# Varying a minibinder against a Microbacterium excisionase family protein

The target is an excisionase family DNA binding protein from Microbacterium.

Target sequence: MTRTAIGEVLPDILFVPEVAERLRRSVDSVRWLINTKQLKAAKLGGRVCVRSSDLEKFIEDAFAEAS

Starting binder sequence: PTLKERLDEIMAMVRELAAQEEGLPPGPRAMDDAEVRGILSMSKARAKRLLSTMLESVLEALESDDEDTRRFMVRMMLVNGPIFMEVIRRVEAQ

Folding the sequences together gives this model.
């Protein structure tokens, strides 16, 4: 369970369409990030998924590099 | 082998697989300007480590037993492969 900066409770696990919506990127762009190991993911029942904590870390790391 | 040599080999695989697959459309550009600028702002050593990991992962996808994974990566590398090459060239020139 992951809490946003405004206290919203997110699911612990996000699937690709949900990741794409959160990043405001296309599904293909998210698949690119996953398949190039830029975004950590796993398979759950044959579906690709991402832990909310790993997505938040990806976002944090992106802002750190931009500095 | 160098990053350039590794990508040259990958692009040869991509072109051969694309030629064998009729109607396989190129994917979108995913290595956008922000990603490219981010990589180019890293130290040379860090950028090379990241690019190496990305190339290993691309090759793994192209050799995957899963047809959808292979086709996806072929589609993406047709557009993003040339961008990859230019980024490698710039990193190596630093």
């Amino acid at each position: 369970m992951t809490r946003t900066a405004i206290g919203e409770v997110l699911p612990d696990i996000l699937f690709v369409p949900e990741v794409a919506e959160r990043l405001r990127r296309s599904v293909d762009s998210v698949r690119w990030l996953i398949n190039t190991k830029q975004l950590k993911a796993a398979k759950l029942g044959g579906r690709v998924c991402v832990r909310s904590s790993d997505l938040e870390k990806f976002i944090e790391d992106a802002f750190a590099e931009a500095s | 082998p160098t990053l350039k040599e590794r990508l040259d080999e990958i692009m040869a695989m991509v072109r051969e697989l694309a030629a064998q697959e009729e109607g396989l459309p190129p994917g979108p550009r995913a290595m956008d300007d922000a990603e490219v600028r981010g990589i180019l702002s890293m130290s040379k050593a860090r950028a090379k480590r990241l690019l190496s990991t990305m190339l290993e992962s691309v090759l793994e996808a192209l050799e995957s037993d899963d047809e959808d994974t292979r086709r996806f990566m072929v589609r993406m590398m047709l557009v993003n492969g040339p961008i990859f090459m230019e980024v490698i060239r710039r990193v190596e020139a630093q």

Every structure here is a computed model of the two proteins together, and every outcome is predicted from such models rather than measured.

## Binder loops and helices near target Trp32

Candidate 1: what do A30N and T53D do together? Binder Ala30, in a loop, rests against target Ser29 and Trp32, while Thr53, in the binder's helix 3, only grazes target Lys37.

Prediction: The pair underperforms the starting design in silico by a wide margin, and no reliable bound arrangement emerges. Asparagine may crowd a spot suited to alanine, but the two edits cannot be judged separately.

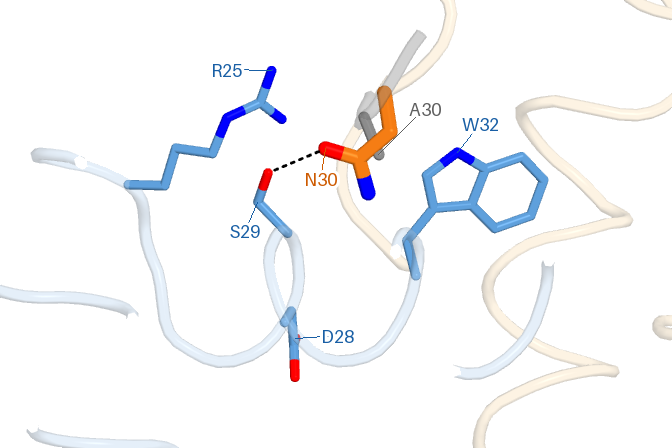
A30N, with the old side chain gray, the new one orange, and target Arg25, Asp28, Ser29 and Trp32 blue. Here and below, any dashes link polar atoms that lie close in one sampled model; the text goes by what most predictions agree on, which may be fewer bonds.

Candidate 2: does D66E matter, given that the binder's loop residue Asp66 has no lasting contact with the target?

Prediction: It underperforms heavily, leaving the binder's placement uncertain. The edit keeps the charge and adds just one methylene group, and the contacts do not explain so large an effect.

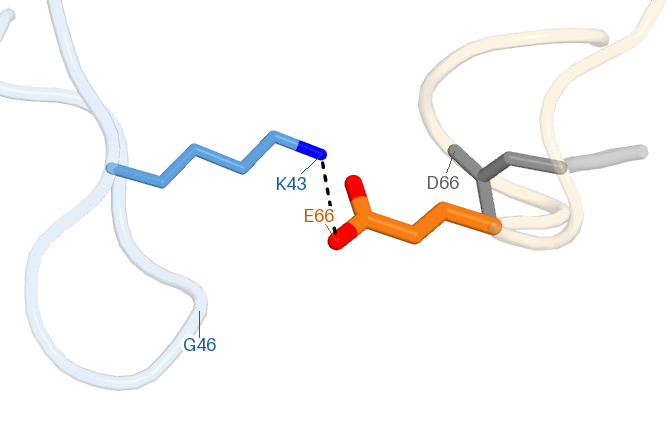
D66E, shown with target Lys43 and Gly46.

Candidate 3: how do E60I and F72V fare? Binder Glu60, in helix 3, forms a salt bridge with target Lys37. Binder Phe72, in helix 4, lies against target Asp28, Arg31, Trp32 and Asn35.

Prediction: This candidate greatly underperforms and finds no convincing fit. Isoleucine cannot pair with a charge, and valine covers much less surface than a phenyl ring, so either loss could be responsible.

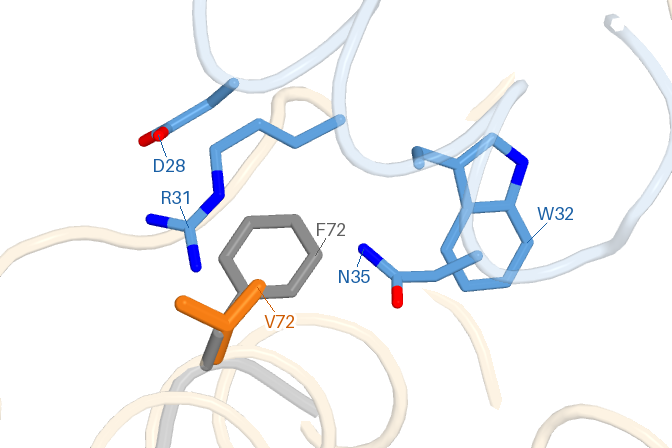
F72V, overlaid on the earlier design's pose, with target Asp28, Arg31, Trp32 and Asn35.

Candidate 4: what happens when D68E lengthens the binder's helix 4 acid that pairs with target Arg31?

Prediction: The longer acid underperforms badly in silico, with no dependable model of the complex. Since the charge is unchanged, the position probably depends on aspartate's shorter reach or its local geometry.

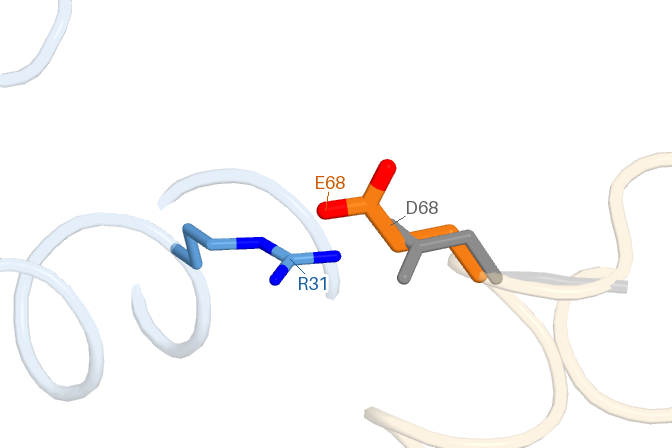
D68E, superimposed on the earlier design's pose, with target Arg31.

Candidate 5: what comes of N80Y, which puts a ring where binder Asn80, in helix 4, touches target Trp32?

Prediction: Tyrosine underperforms. It still meets Trp32, but binder Met54 loses target Thr36 and Gln38, and binder Phe72 loses target Asn35. The extra bulk may push the rest of the interface out of register.

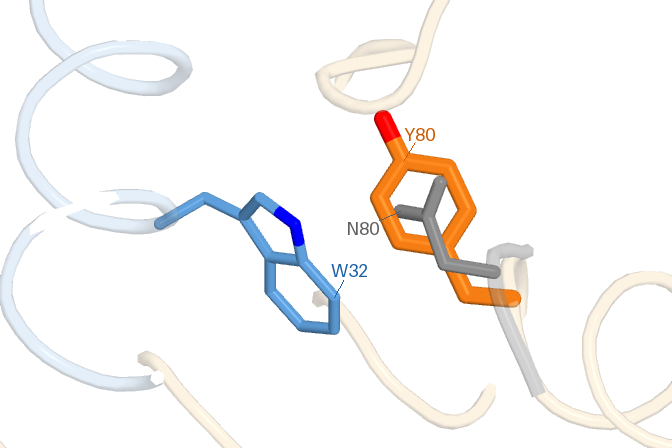
N80Y beside target Trp32.

Candidate 6: how does the binder respond to D32P, at a loop aspartate that forms a salt bridge with target Arg25?

Prediction: It underperforms severely, and its position on the target is unresolved. Proline removes the charge and restricts the backbone, either of which could upset the loop. The starting sequence remains the best design so far.

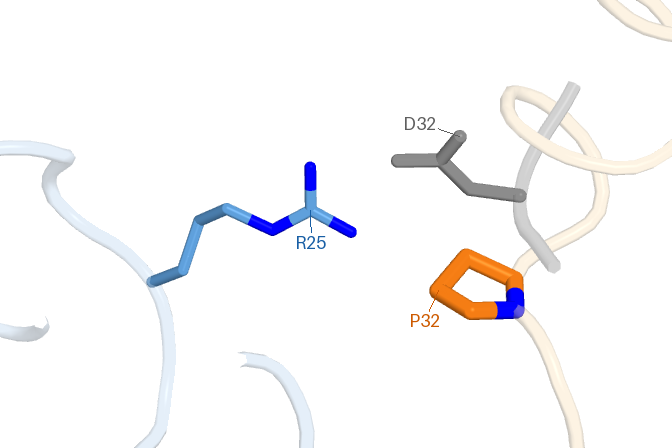
D32P beside target Arg25.

## The polar edges of the interface

Candidate 7: what does G38R do in combination with D66E? Neither binder Gly38, in helix 2, nor binder Asp66 keeps a steady hold on the target.

Prediction: The combination outperforms the start in silico and becomes the best design so far, so both edits carry forward. Binder Arg38 hydrogen bonds to target Gln38 and leans on target Ala62 and Glu65, while binder Glu66 forms a salt bridge with target Lys43. Because D66E alone fares so poorly, G38R appears to make the difference, perhaps by steadying an arrangement in which the glutamate can reach its partner.

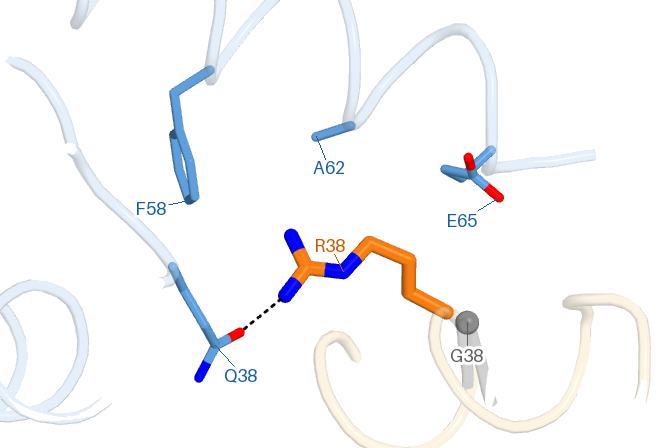
G38R with target Gln38, Phe58, Ala62 and Glu65.

Candidate 8: what is the effect of P28E, at a binder loop proline that sits against target Asp28?

Prediction: Glutamate outperforms proline, and P28E joins the best design so far. Binder Glu28 keeps the contact with target Asp28 and adds a hydrogen bond to target Ser26. That bond, or a more flexible loop, may outweigh two new pairings of like charges: the two acids, and binder Arg75 near target Arg31.

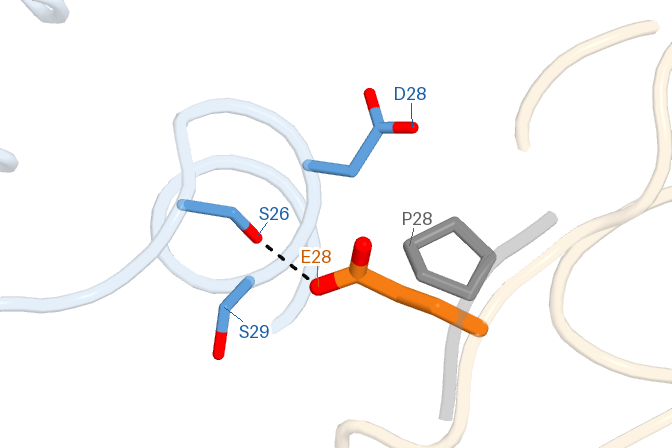
P28E with target Ser26, Asp28 and Ser29.

## Packing along the target helix

Candidate 9: what follows from F72Y? It adds a hydroxyl to the binder ring that touches target Asp28, Arg31, Trp32 and Asn35.

Prediction: It underperforms the best design so far. Binder Tyr72 hydrogen bonds to the backbone of target Asp28 and Trp32 but no longer packs against the tryptophan. Target Lys37 gains a contact with binder Thr53 and loses its salt bridge to binder Glu60. Making room for the hydroxyl seems to shift the binder at a net cost.

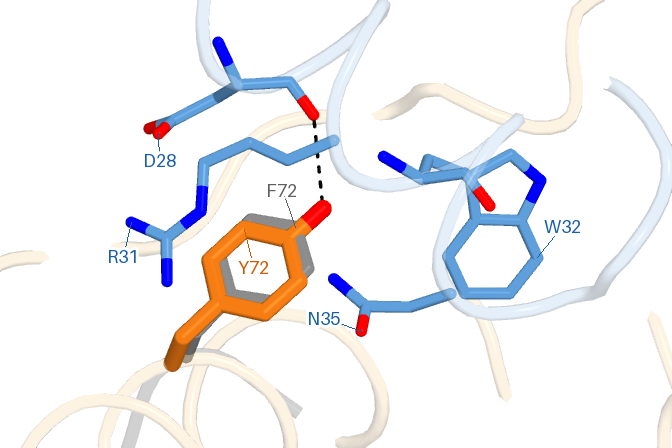
F72Y among target Asp28, Arg31, Trp32 and Asn35.

Candidate 10: and F72W, which offers those same four target residues a larger ring system?

Prediction: Tryptophan underperforms phenylalanine by a long way. It hydrogen bonds to target Asp28 and touches the other three. Elsewhere, binder Thr53 meets target Lys37, binder Ser57 trades target Thr36 for a bond to the backbone of target Asn35, and binder Glu60 and Glu66 both lose their salt bridges. As with tyrosine, a bigger side chain probably displaces contacts some distance away.

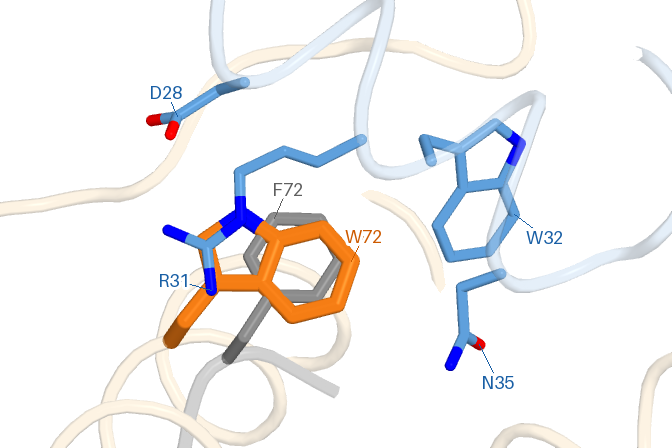
F72W among target Asp28, Arg31, Trp32 and Asn35.

Candidate 11: does E35D change anything? In the best design so far, binder Glu35, in helix 2, hydrogen bonds to target Trp32 and Gln38.

Prediction: The two perform about equally in silico, and Glu35 stays. The shorter acid instead forms a salt bridge with target Arg25, and binder Met73 gains a contact with target Trp32. The exchange appears to be roughly even.

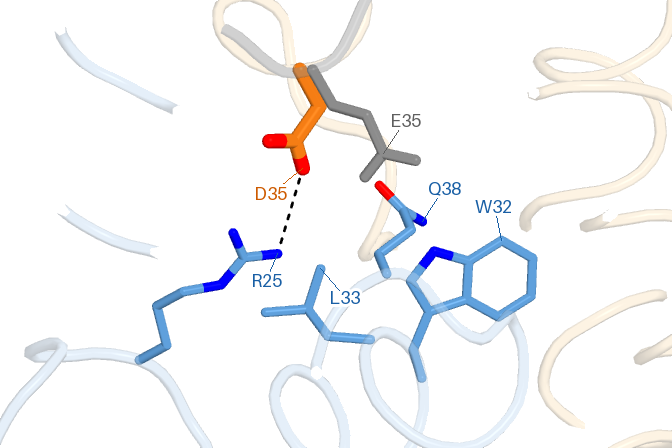
E35D with target Arg25, Trp32, Leu33 and Gln38.

Candidate 12: what about replacing two methionines, through M31F and M54I? The binder's loop residue Met31 touches target Trp32, and its helix 3 residue Met54 touches target Thr36 and Gln38.

Prediction: The result is about level, and neither edit is kept. Binder Phe31 still meets target Trp32, as now do binder Ile54, Val58 and Met73. Ile54 keeps target Thr36 but not Gln38. Binder Glu35 loses both hydrogen bonds, and the backbone of binder Ala30 loses one to target Arg25. Added packing plausibly offsets the lost polar contacts.

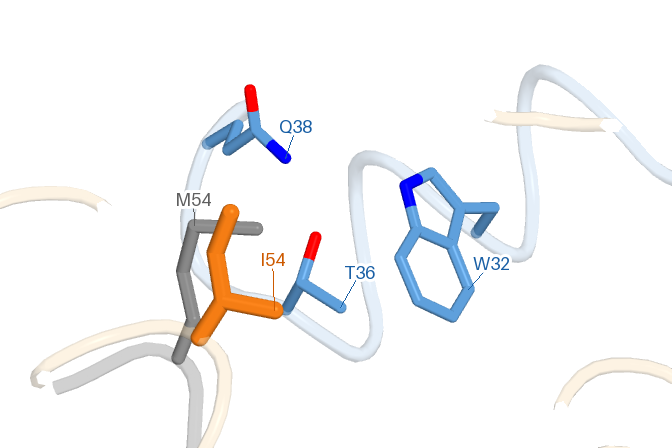
M54I with target Trp32, Thr36 and Gln38.

Candidate 13: how does F84M compare, where binder Phe84 in helix 4 lies against target Trp32?

Prediction: It roughly matches the best design so far, which keeps Phe84. Methionine makes the same contact, suggesting that this position needs a hydrophobic surface more than an aromatic ring.

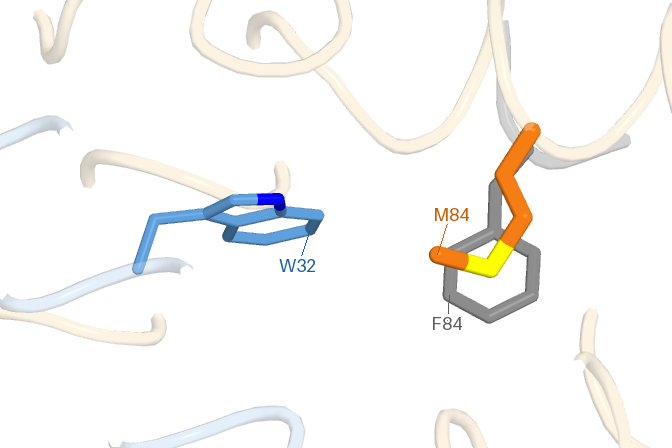
F84M beside target Trp32.

## Contacts from target Ser26 to Lys37

Candidate 14: what does reversing a charge with E28R do? Binder Glu28 hydrogen bonds to target Ser26 and sits against the similarly charged target Asp28.

Prediction: Arginine is about on a par with glutamate and is not adopted. It touches both target residues, but with neither the hydrogen bond nor a salt bridge. Relief from repulsion may simply cancel the lost bond.

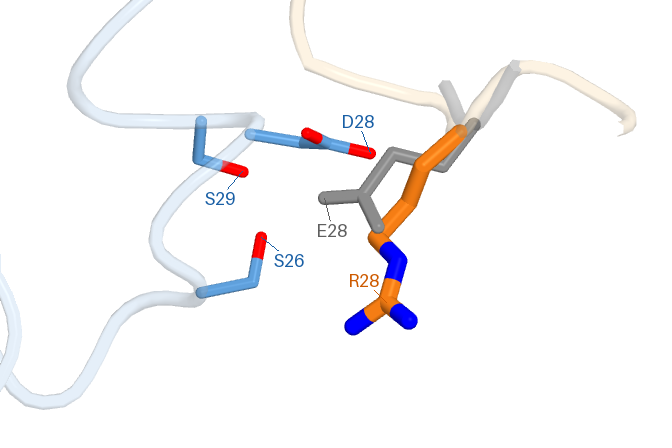
E28R with target Ser26, Asp28 and Ser29.

Candidate 15: what if E28F puts a nonpolar ring in place of that glutamate, beside target Ser26 and Asp28?

Prediction: The ring underperforms sharply in silico. It lies against target Asp28 and Ser29, and the bond to Ser26 disappears, as do those from binder Ala30 to target Arg25 and binder Glu35 to target Trp32. With glutamate and arginine both ahead of proline and phenylalanine, this polar patch seems to prefer a flexible, polar partner.

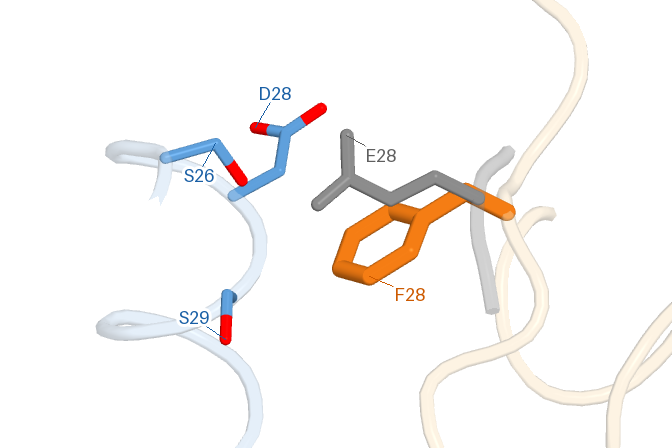
E28F with target Ser26, Asp28 and Ser29.

Candidate 16: how does M31F fare alongside A61G? Binder Met31 contacts target Trp32, whereas binder Ala61, in helix 3, has no consistent target contact.

Prediction: This pair underperforms. Binder Phe31 keeps the tryptophan contact and Gly61 makes none, while the bonds from binder Ala30 to target Arg25 and binder Glu35 to target Trp32 are lost. Since M31F is tolerated alongside M54I, glycine loosening the helix is a reasonable suspect, though neither edit is tested alone.

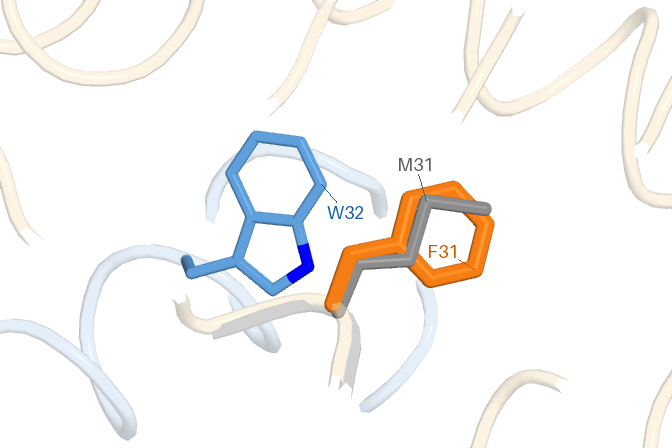
M31F beside target Trp32.

Candidate 17: what results from M73N, which makes the binder's helix 4 polar where Met73 rests on target Asn35?

Prediction: Asparagine underperforms methionine. It hydrogen bonds to Asn35, and binder Thr53 reaches target Lys37. However, binder Ala30 and Glu35 lose their bonds to target Arg25 and Trp32, and binder Met54 parts from target Gln38. One new hydrogen bond apparently cannot repay these losses and the missing hydrophobic bulk.

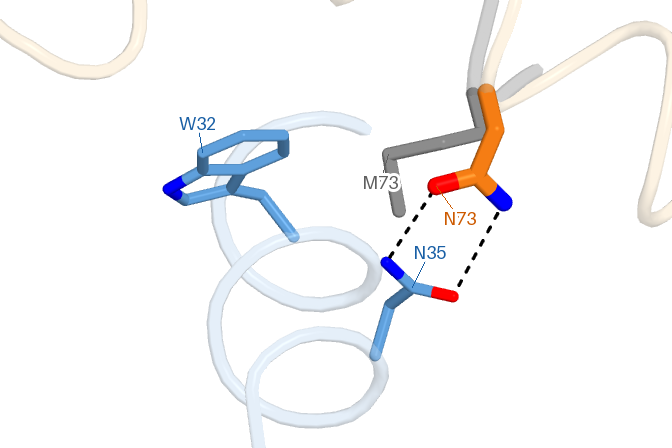
M73N with target Trp32 and Asn35.

Candidate 18: where do E28P and M54I lead together? Binder Glu28 contacts target Ser26 and Asp28, and binder Met54 contacts target Thr36 and Gln38.

Prediction: They underperform by a large margin, yielding no trustworthy bound structure. Restoring proline undoes an earlier gain and probably accounts for part of the drop, but a contribution from M54I cannot be excluded.

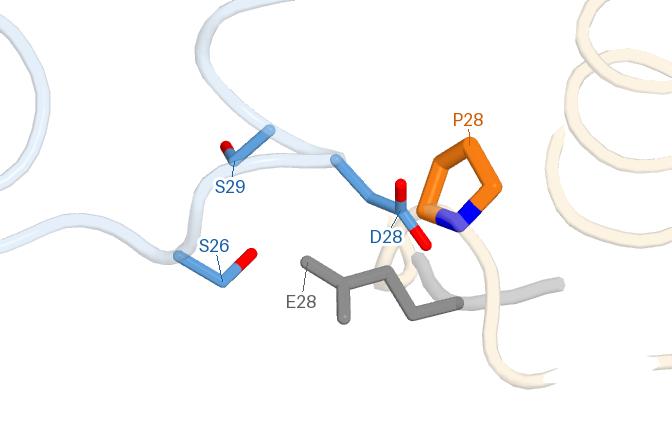
E28P, placed on the earlier design's pose, with target Ser26, Asp28 and Ser29.

Candidate 19: what happens when S57G removes the side chain of binder Ser57, which touches target Thr36 from helix 3?

Prediction: Glycine outperforms serine in silico, and the edit is kept. Binder Gly57 only brushes target Asn35 and Lys37, but binder Thr53 now packs against Lys37 and binder Met73 against target Trp32. Binder Glu28 stops packing against target Asp28, and binder Ala30 and Glu35 lose their bonds to target Arg25 and Trp32, so those bonds look dispensable. Glycine usually costs helix stability, but here the freed space may let its neighbors settle closer to the target.

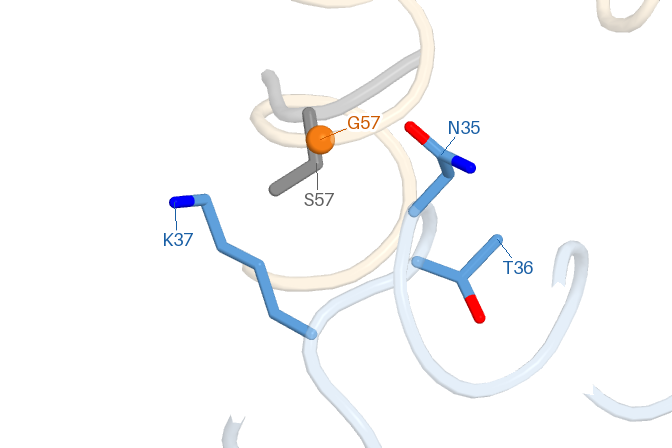
S57G with target Asn35, Thr36 and Lys37.

## The whole interface

The best design overall is candidate 19, which carries P28E, G38R, S57G and D66E. It far outperforms the start in silico, and its interface is predicted with confidence.

Final binder sequence: PTLKERLDEIMAMVRELAAQEEGLPPGERAMDDAEVRRILSMSKARAKRLLSTMLEGVLEALESDEEDTRRFMVRMMLVNGPIFMEVIRRVEAQ

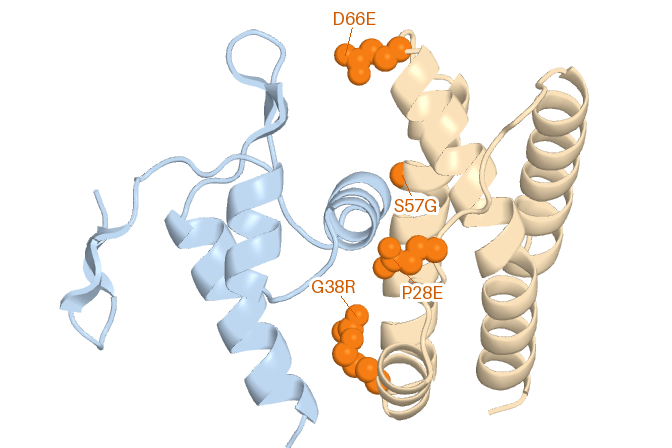
The final complex, with the target pale blue, the binder pale orange, and side chains that differ from the start as orange spheres.

The predictions favor a largely hydrophobic cradle around target Trp32, made of binder Ala30, Met31, Phe72, Met73, Met76, Met77, Asn80 and Phe84. Within it, phenylalanine is preferred at binder position 72, methionine over asparagine at 73, and compact asparagine over tyrosine at 80, while 84 accepts either phenylalanine or methionine. Alongside, binder Met54 covers target Thr36 and Gln38, binder Thr53 meets target Lys37, and glycine is favored at binder position 57.

Around this core, the models favor complementary charges. Binder Glu60, Glu66 and Asp68 pair with target Lys37, Lys43 and Arg31, respectively, though Glu66 does well only in the company of binder Arg38. Binder Arg38 and Arg46 pair with target Glu65, and binder Arg75 with target Asp28. Binder position 28 does best with a long polar side chain of either charge.

The predictions argue against extra bulk at binder positions 72 and 80, a longer acid at 68, proline at 28 or 32, and a nonpolar ring at 28. They also favor judging any new hydrogen bond by what it displaces, since several candidates gain one while giving up packing or salt bridges elsewhere.